User: The target is histone-lysine N-methyltransferase, H3 lysine-36 specific, from Nilaparvata lugens.

Target sequence: MRRLAEMEVDREPPVLPPPPPVDIVGNLMWGRLGKQPYWPAMVAVDEDGLYFKQKITENGVLRRQFYVEWLADGRRSWVGATYLAPFERPENPTPEGLRNTLREWVLNHRKSKESLKALKIPRRLQGKIDAAIEEALELQDNFH

Starting antibody Fv, numbered sequentially along each chain (H: heavy, L: light, target residues unprefixed): VH: EVQLVESGGGLVQPGGSLRLSCAASGFTFSNYVMSWVRQAPGKGLEWVSVIFISDDTDYADSVKGRFTISRHNSKNTLYLQMNSLRAEDTAVYYCARSRRIKIVWGQGTTVTVSS VL: DIVMTQSPSFLSASVGDRVTITCRASQGIRGFVAWYQQKPGKAPKLLIYAANKLQSGVPSRFSGSGSGTEFTLTISSLQPEDFATYYCQQTFPTPPLTFGQGTKLEIK

Modelled complex:
């Protein structure tokens, strides 16, 4: 009986890391959907009360997702952590200053062709992302 | 100056229909989420519907299937089509330009549903 | 849904008084609160956003404070034009957006 109990204890299921604390709801990030441009986003809660999901894939890879609201746009999406970047305050608090800060982070931490292409804003979206950046800068007091 | 001017309110019988309009000026209309909010006589404010920049829409449960929000970006105009109206839909209806932390309101238009 | 509870529901005050209106959220909402003033027959007017930021064109006698679950609107020296109904609204990124029930401020 002792040998069977010891063998059963040794076969514990994989343990997921603890989720990020709920106090990240309302934090700013940069995010993207697939090949679309990086866009300012805010951590949000879905209809079921979830802001975060994780699982271990069949290949043993930890996959993490955050629920976000796209600023100015207002829509919400589940976004994989690899498609998110920190929202850092630039020395020059303009739309270009924020994009430069994002570019530096992506070059140092992602480096993929997709991530680099996502730094480019199509001309038709320039006014809309500027409005989103203005909203993000106004939210700063609530995220620190 | 941002301005939102609602129109199309009036007296209508239960089961009837009414279309509200909101003329917008002073901002790039297509860049903003737009909403309808209503206030019944002597009551507080109740969100009704939202249209996102993508033109995706959402509705309060109390109006789902009866109300349709839409907009025409080249005319800078927001609409609310209200069908199958009920006495409890009686309210002042406000057009709103929405952001997460800031809402700009129109002056309102009154809808009265009464037999 | 996040329930916003205002107190008091009615407040009677004199010109020159300092007035405080409180709003409590049923869960933590950080600083995602707006305050509105509404006069009879008029649309709501934004006073305070992000809990403590004064909207452009609003007199400096209005101020907001609070974080988490407790929020306060203060009028430092009440003026005749300040007699109105005041609403708080949560703007937390959870559906749906909700309003407090209102506080009617009347002249004494």
């Amino acid at each position: 009986m002792r040998r069977l109990a010891e063998m059963e204890v040794d076969r514990e299921p994989p343990v997921l890391p603890p989720p990020p604390p709920v106090d990240i709801v309302g934090n700013l990030m940069w995010g993207r959907l697939g090949k679309q441009p990086y866009w300012p986003a805010m951590v949000a809660v879905d209809e079921d009360g979830l802001y975060f999901k994780q699982k271990i894939t069949e290949n043993g890879v930890l996959r993490r997702q955050f629920y976000v609201e796209w600023l100015a746009d207002g829509r919400r999406s589940w976004v994989g952590a690899t498609y998110l970047a920190p929202f850092e305050r630039p020395e020059n608090p303009t739309p270009e200053g924020l994009r430069n800060t994002l570019r530096e982070w992506v070059l140092n931490h992602r480096k993929s062709k997709e991530s680099l292409k996502a730094l480019k804003i199509p001309r038709r979206l320039q006014g809309k992302i500027d409005a989103a950046i203005e909203e993000a800068l106004e939210l700063q007091d609530n995220f620190h | 100056e941002v301005q939102l001017v609602e129109s199309g309110g009036g007296l209508v019988q239960p089961g009837g229909s009414l279309r509200l309009s909101c003329a917008a000026s002073g901002f790039t209309f297509s860049n903003y989420v737009m909403s309808w909010v209503r206030q019944a006589p002597g009551k507080g404010l109740e969100w009704v519907s939202v249209i996102f920049i993508s033109d995706d829409t959402d509705y309060a449960d109390s109006v789902k299937g009866r109300f349709t929000i839409s907009r025409h970006n080249s005319k800078n105009t927001l609409y609310l089509q209200m069908n199958s109206l009920r006495a409890e839909d009686t309210a002042v209806y406000y057009c709103a330009r929405s952001r997460r932390i800031k809402i700009v309101w129109g002056q309102g238009t009154t809808v009265t549903v009464s037999s | 849904d996040i329930v916003m509870t205002q107190s008091p529901s009615f407040l009677s005050a004199s010109v020159g008084d300092r007035v405080t209106i409180t709003c409590r959220a049923s869960q933590g909402i950080r600083g995602f609160v707006a305050w509105y003033q509404q006069k009879p027959g008029k649309a709501p007017k934004l006073l305070i956003y992000a809990a403590n930021k004064l909207q452009s064109g609003v007199p400096s006698r209005f101020s907001g404070s609070g974080s988490g679950t407790e929020f306060t609107l203060t009028i430092s020296s009440l003026q005749p034009e300040d007699f109105a109904t005041y609403y708080c609204q949560q703007t937390f990124p959870t559906p749906p957006l909700t309003f407090g029930q209102g506080t009617k401020l009347e002249i004494k």

Expert: All structures and binding effects here are computed predictions that experiments would have to confirm.

User: What do L:K53Y and L:T91R do together?

Expert: Neither original residue contacts the target steadily. The variant ranks better and becomes the working design. L:Tyr53 rests against Asn142 and hydrogen-bonds to the backbones of Asp141 and Asn142, while L:Arg91 finds no steady partner and H:Arg99 loses its Glu135 salt bridge. The tyrosine's contacts may explain the gain, though neither replacement is tested alone.

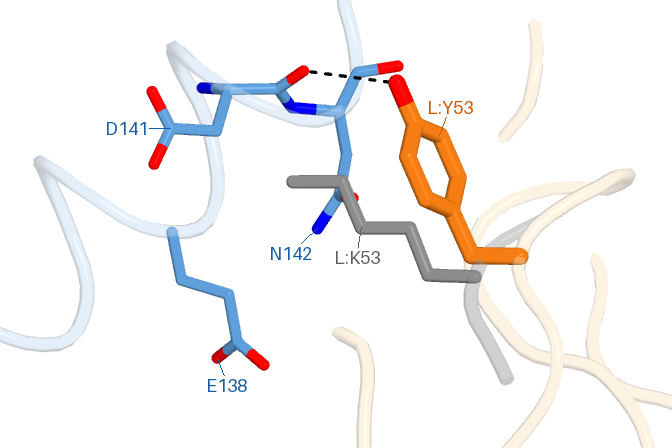
L:K53Y near Glu138, Asp141 and Asn142, with the old side chain gray, the new orange and target residues blue. Here and below, any dashes link polar atoms that lie close in one sampled model; a bond that most other predictions lack is treated as absent in the text.

User: What about H:S30R with L:F92V?

Expert: H:Ser30 grazes Lys128, and L:Phe92 lies against Val25. The predicted effect is strongly negative, with no reliable binding pose. Valine may cover Val25 less well than an aromatic ring, but either replacement could be responsible.

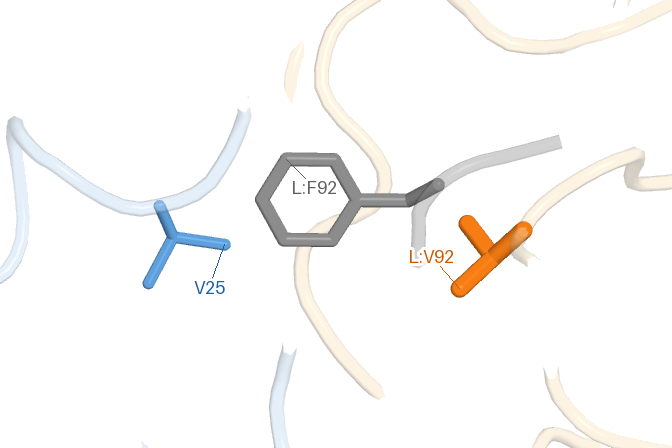
L:F92V beside Val25.

User: And H:R99K?

Expert: H:Arg99 rests against Ala72 and Glu135. This variant ranks worse. Lysine gives up both contacts and forms a salt bridge with Glu138, suggesting that arginine's shape matters beyond its charge.

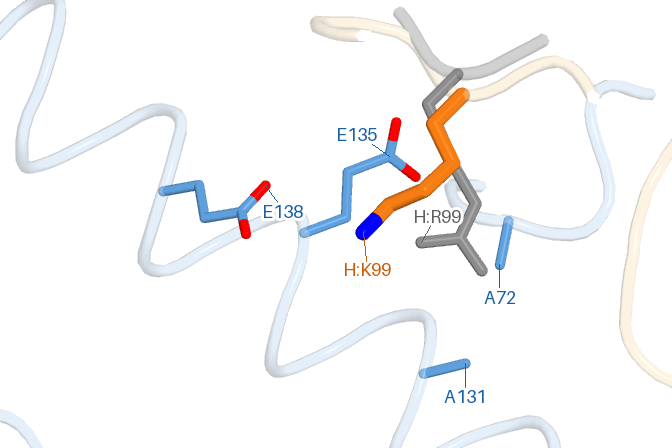
H:R99K with Ala72, Glu135 and Glu138.

User: How do H:F52L and L:Y49R fare?

Expert: H:Phe52 contacts Gly74 and Arg75, while the framework residue L:Tyr49 only brushes Glu138 and Asn142. The predicted effect is positive, and both are carried forward. Leucine retains the ring's partners, L:Arg49 hydrogen-bonds to Asn142, and L:Pro95 now meets Arg76. Arginine plausibly suits this polar, acidic helix, although the two contributions cannot be separated.

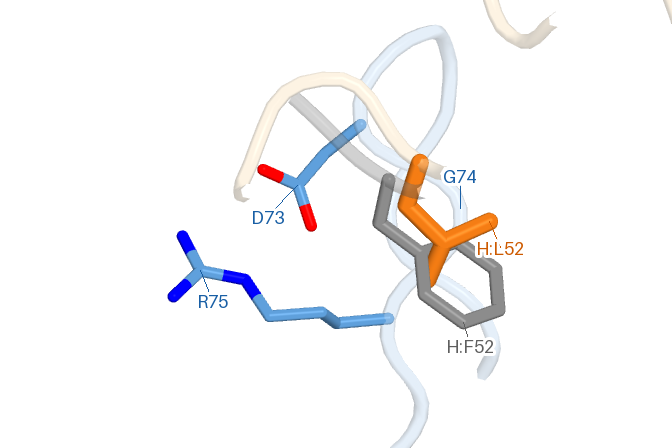
H:F52L beside Asp73, Gly74 and Arg75.

User: What happens with H:R100N and L:F92D?

Expert: H:Arg100 forms a salt bridge with Glu69, touches Met42 and Leu139, makes a backbone hydrogen bond with Glu135 and sits near Arg76. L:Phe92 covers Val25. The pair ranks far worse and cannot be placed with confidence. Losing the salt bridge and putting a charge beside nonpolar Val25 could each be costly.

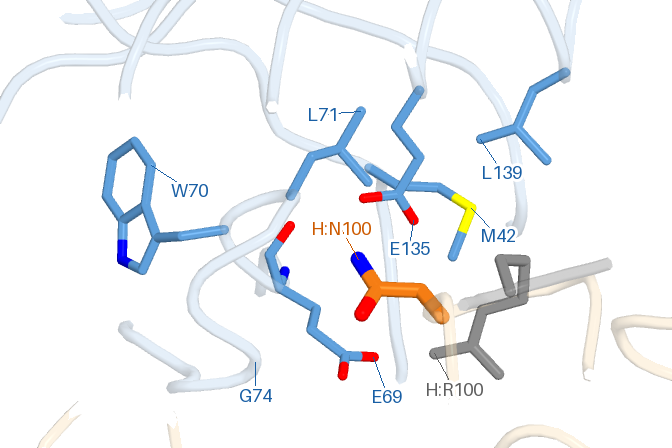
H:R100N among Met42, Glu69, Glu135 and Leu139.

User: And H:L52I with L:R30S?

Expert: H:Leu52 lies against Gly74 and Arg75, and L:Arg30 hydrogen-bonds to Asn27 and the Val25 backbone. There is a large negative predicted effect, and no dependable pose emerges. Serine is probably too short for those bonds, though isoleucine's different branching may also matter.

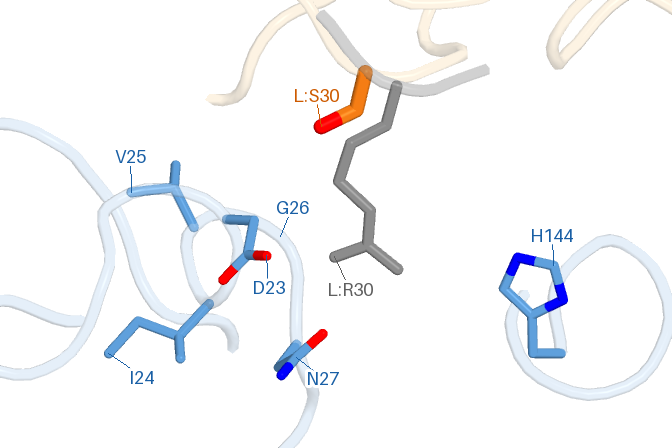
L:R30S near Val25, Gly26 and Asn27, with the variant overlaid on the earlier pose.

User: What does L:P93A do?

Expert: L:Pro93 nestles against Val25, Met42 and Ala44, and its backbone hydrogen-bonds to that of Val45. The variant ranks far worse. Alanine merely skims Glu69 and Arg76. Elsewhere, H:Arg99 trades Ala72 for Glu138 and L:Phe32 leaves Gly26. The rigid proline ring probably sets the loop against this nonpolar patch.

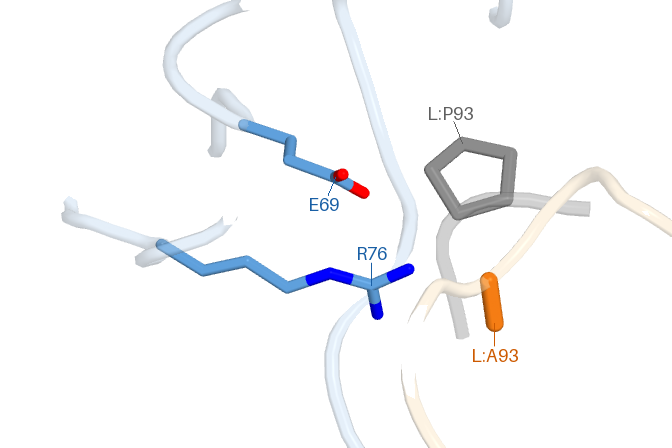
L:P93A near Glu69 and Arg76, with the old binder overlaid on the new pose.

User: How about H:R99V with L:P93H?

Expert: H:Arg99 touches Ala72 and Glu135, while L:Pro93 occupies the patch around Met42. The predicted effect is strongly negative. Valine has no stable contact, and histidine meets Val45 and Arg76, hydrogen-bonding to the Val45 backbone. Lost packing at both positions likely outweighs these contacts.

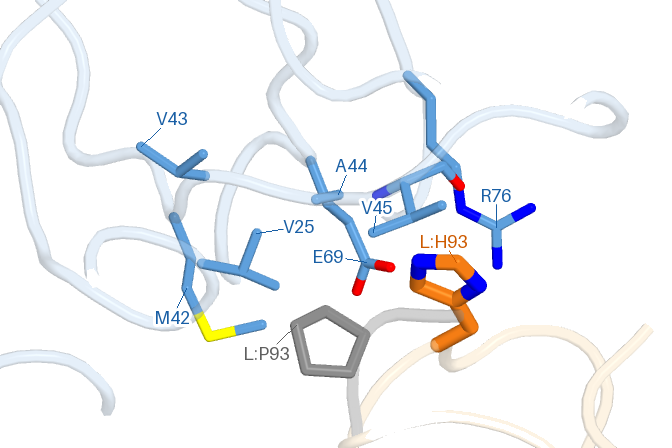
L:P93H with Val25, Met42, Val45 and Arg76.

User: And L:P95R?

Expert: L:Pro95 leans on Arg76. The variant ranks better, so the replacement joins the working design. Arginine still contacts Arg76 despite their like charges, while H:Ile53 gains contact with Lys128, H:Asp56 gains packing against Arg75, and H:Ile101 loses Phe143. A shift in fit may help, but the local contacts do not explain the gain.

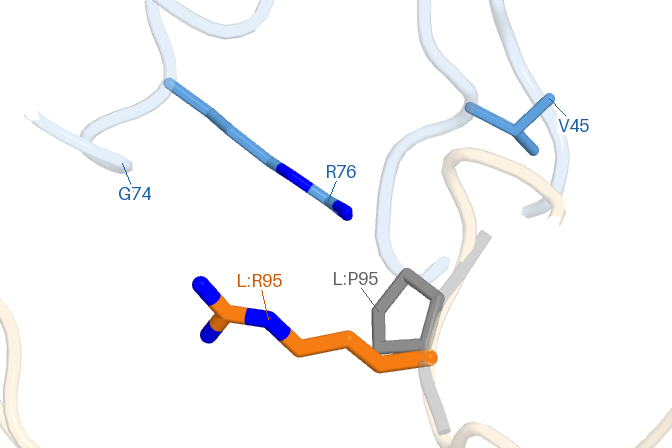
L:P95R near Val45, Gly74 and Arg76.

User: What does L:P93A do in this background?

Expert: L:Pro93 still engages Val25, Met42, Ala44 and the Val45 backbone. Again the variant ranks far worse. Alanine only grazes Arg76, and the heavy chain's contacts rearrange, supporting the idea that this proline positions the wider interface.

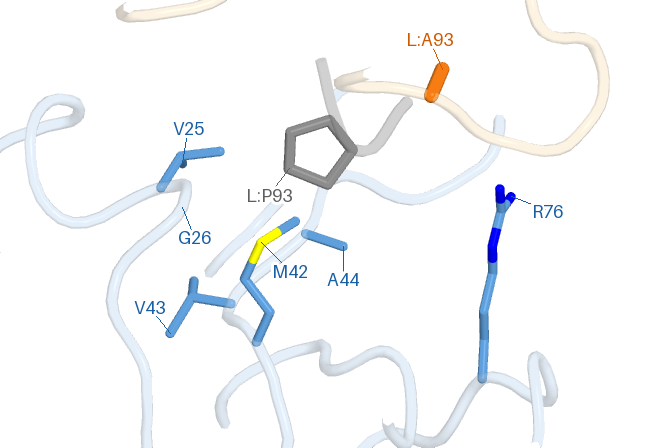
L:P93A with Val25, Met42, Ala44 and Arg76.

User: What about L:Y53R?

Expert: L:Tyr53 lies against Asn142 and bonds to the backbone there and at Asp141. The predicted effect is negative. Arginine rests on Glu138 instead, and L:Arg49 loses its bond to Asn142. Since the original lysine also lacked tyrosine's contacts, a ring and hydroxyl seem more useful here than positive charge.

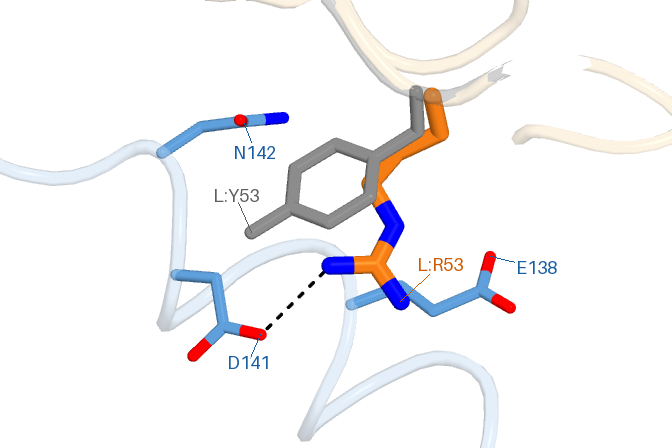
L:Y53R near Glu138, Asp141 and Asn142, with the old binder overlaid on the new pose.

User: And H:R99Y?

Expert: The arginine contacts Ala72 and Glu135. With tyrosine, the design ranks far worse and has no trustworthy pose. A stiff, neutral ring may fit poorly where a flexible, positive side chain meets the acidic helix.

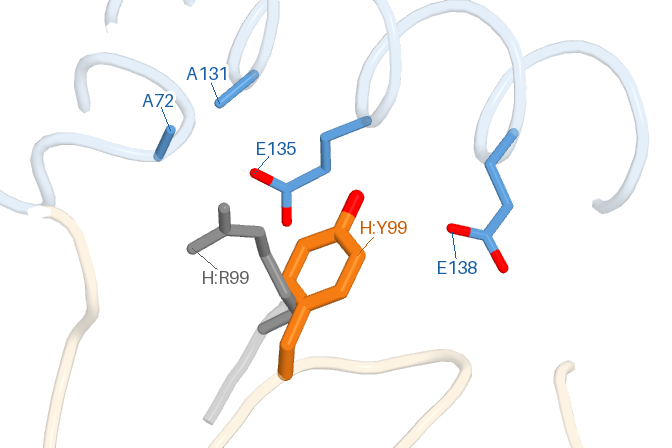
H:R99Y near Ala72, Glu135 and Glu138, with the variant overlaid on the earlier pose.

User: What if H:I53A accompanies H:R99Y?

Expert: H:Ile53 touches Asp73 and Lys128, and H:Arg99 touches Ala72 and Glu135. The predicted effect is strongly negative, leaving the pose uncertain. H:R99Y does this by itself, so little can be inferred about the alanine.

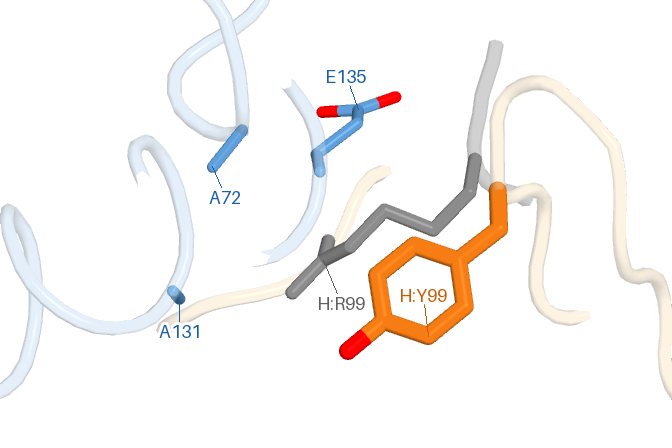
H:R99Y near Ala72, Ala131 and Glu135, with the variant overlaid on the earlier pose.

User: How does H:I53A fare with L:G31N?

Expert: H:Ile53 sits against Asp73 and Lys128, while L:Gly31 brushes Phe143. This combination ranks far worse. Asparagine settles against Phe143, but alanine scarcely reaches Ala72 and Asp73, and H:Arg99 loses Ala72. Removing isoleucine's bulk may loosen that region, though either replacement could contribute.

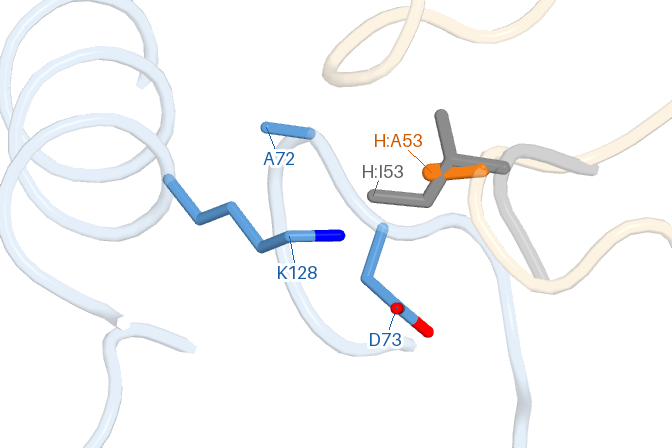
H:I53A beside Ala72, Asp73 and Lys128.

User: And L:G31N alone?

Expert: The glycine lightly touches Phe143. The variant ranks worse. Asparagine makes only glancing contacts with Leu139, Asn142 and Phe143, and several heavy-chain contacts shift, perhaps to accommodate the added bulk. The drop is smaller than for the pair, suggesting that H:I53A carries its own cost.

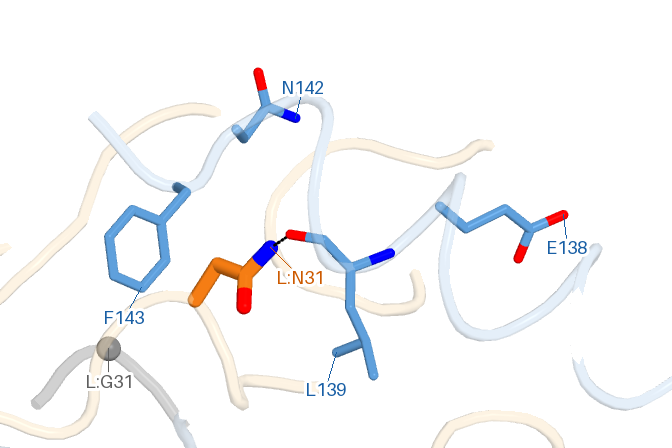
L:G31N near Leu139, Asn142 and Phe143.

User: What about H:R99Y with L:P96S?

Expert: H:Arg99 meets Ala72 and Glu135, whereas L:Pro96 has no consistent target partner. The predicted effect is large and negative. Tyrosine keeps only Ala72, serine makes no steady contact, and H:Leu52 and H:Asp56 lose their packing against Arg75. Given its result alone, tyrosine is the likely main cause.

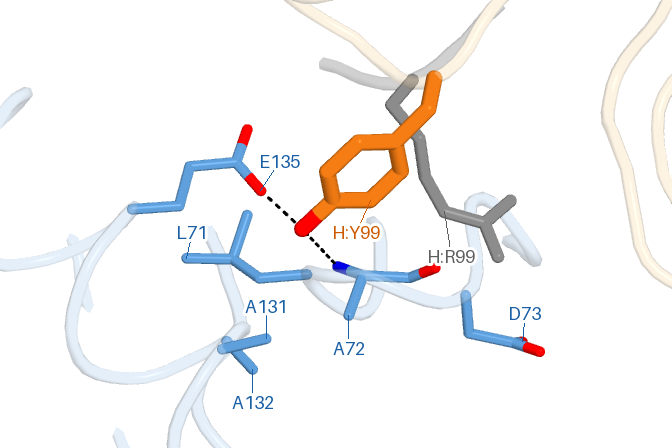
H:R99Y near Ala72, Ala131 and Glu135, with the old binder overlaid on the new pose.

User: Which design ranks best overall, and what does this target want?

Expert: The working design carrying H:F52L, L:Y49R, L:K53Y, L:T91R and L:P95R ranks far better than the start, with a confidently predicted interface.

Its sequence is: VH: EVQLVESGGGLVQPGGSLRLSCAASGFTFSNYVMSWVRQAPGKGLEWVSVILISDDTDYADSVKGRFTISRHNSKNTLYLQMNSLRAEDTAVYYCARSRRIKIVWGQGTTVTVSS VL: DIVMTQSPSFLSASVGDRVTITCRASQGIRGFVAWYQQKPGKAPKLLIRAANYLQSGVPSRFSGSGSGTEFTLTISSLQPEDFATYYCQQRFPTRPLTFGQGTKLEIK

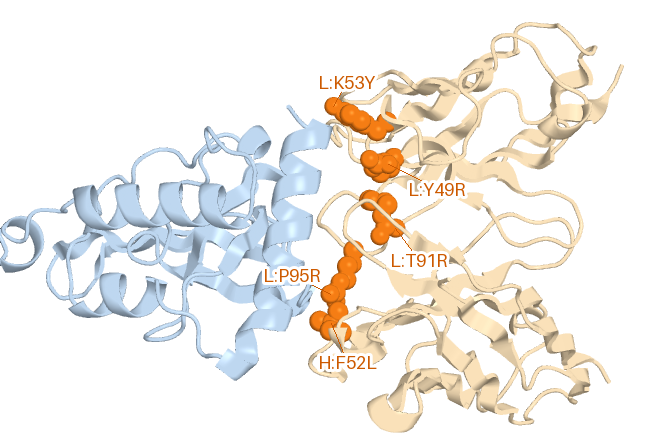
The final complex, with the target pale blue, the binder pale orange and side chains that differ from the start as orange spheres.

The predictions favor positive side chains facing the target's glutamates: H:Arg99 at Glu135, H:Arg100 at Glu69, and H:Lys102 and L:Arg49 at Glu138. Of these, only H:Arg99 is tested alone. They also favor nonpolar cover around Val25, Met42 and Ala44, most clearly from L:Pro93, with L:Phe32 and L:Phe92 alongside.

Elsewhere, the preferred design has L:Tyr53 bonding to the backbone at Asp141 and Asn142, L:Arg30 reaching Val25 and Asn27, and aliphatic bulk from H:Leu52 and H:Ile53 along Asp73 to Arg75. L:Arg95 is favored despite neighboring Arg76.

The predictions argue against replacing H:Arg99, even with lysine, giving up L:Pro93, exchanging L:Tyr53 for arginine or L:Gly31 for asparagine, and probably shrinking H:Ile53. Shortening H:Arg100, L:Arg30 or L:Phe92 also looks risky, though that evidence comes only from paired replacements.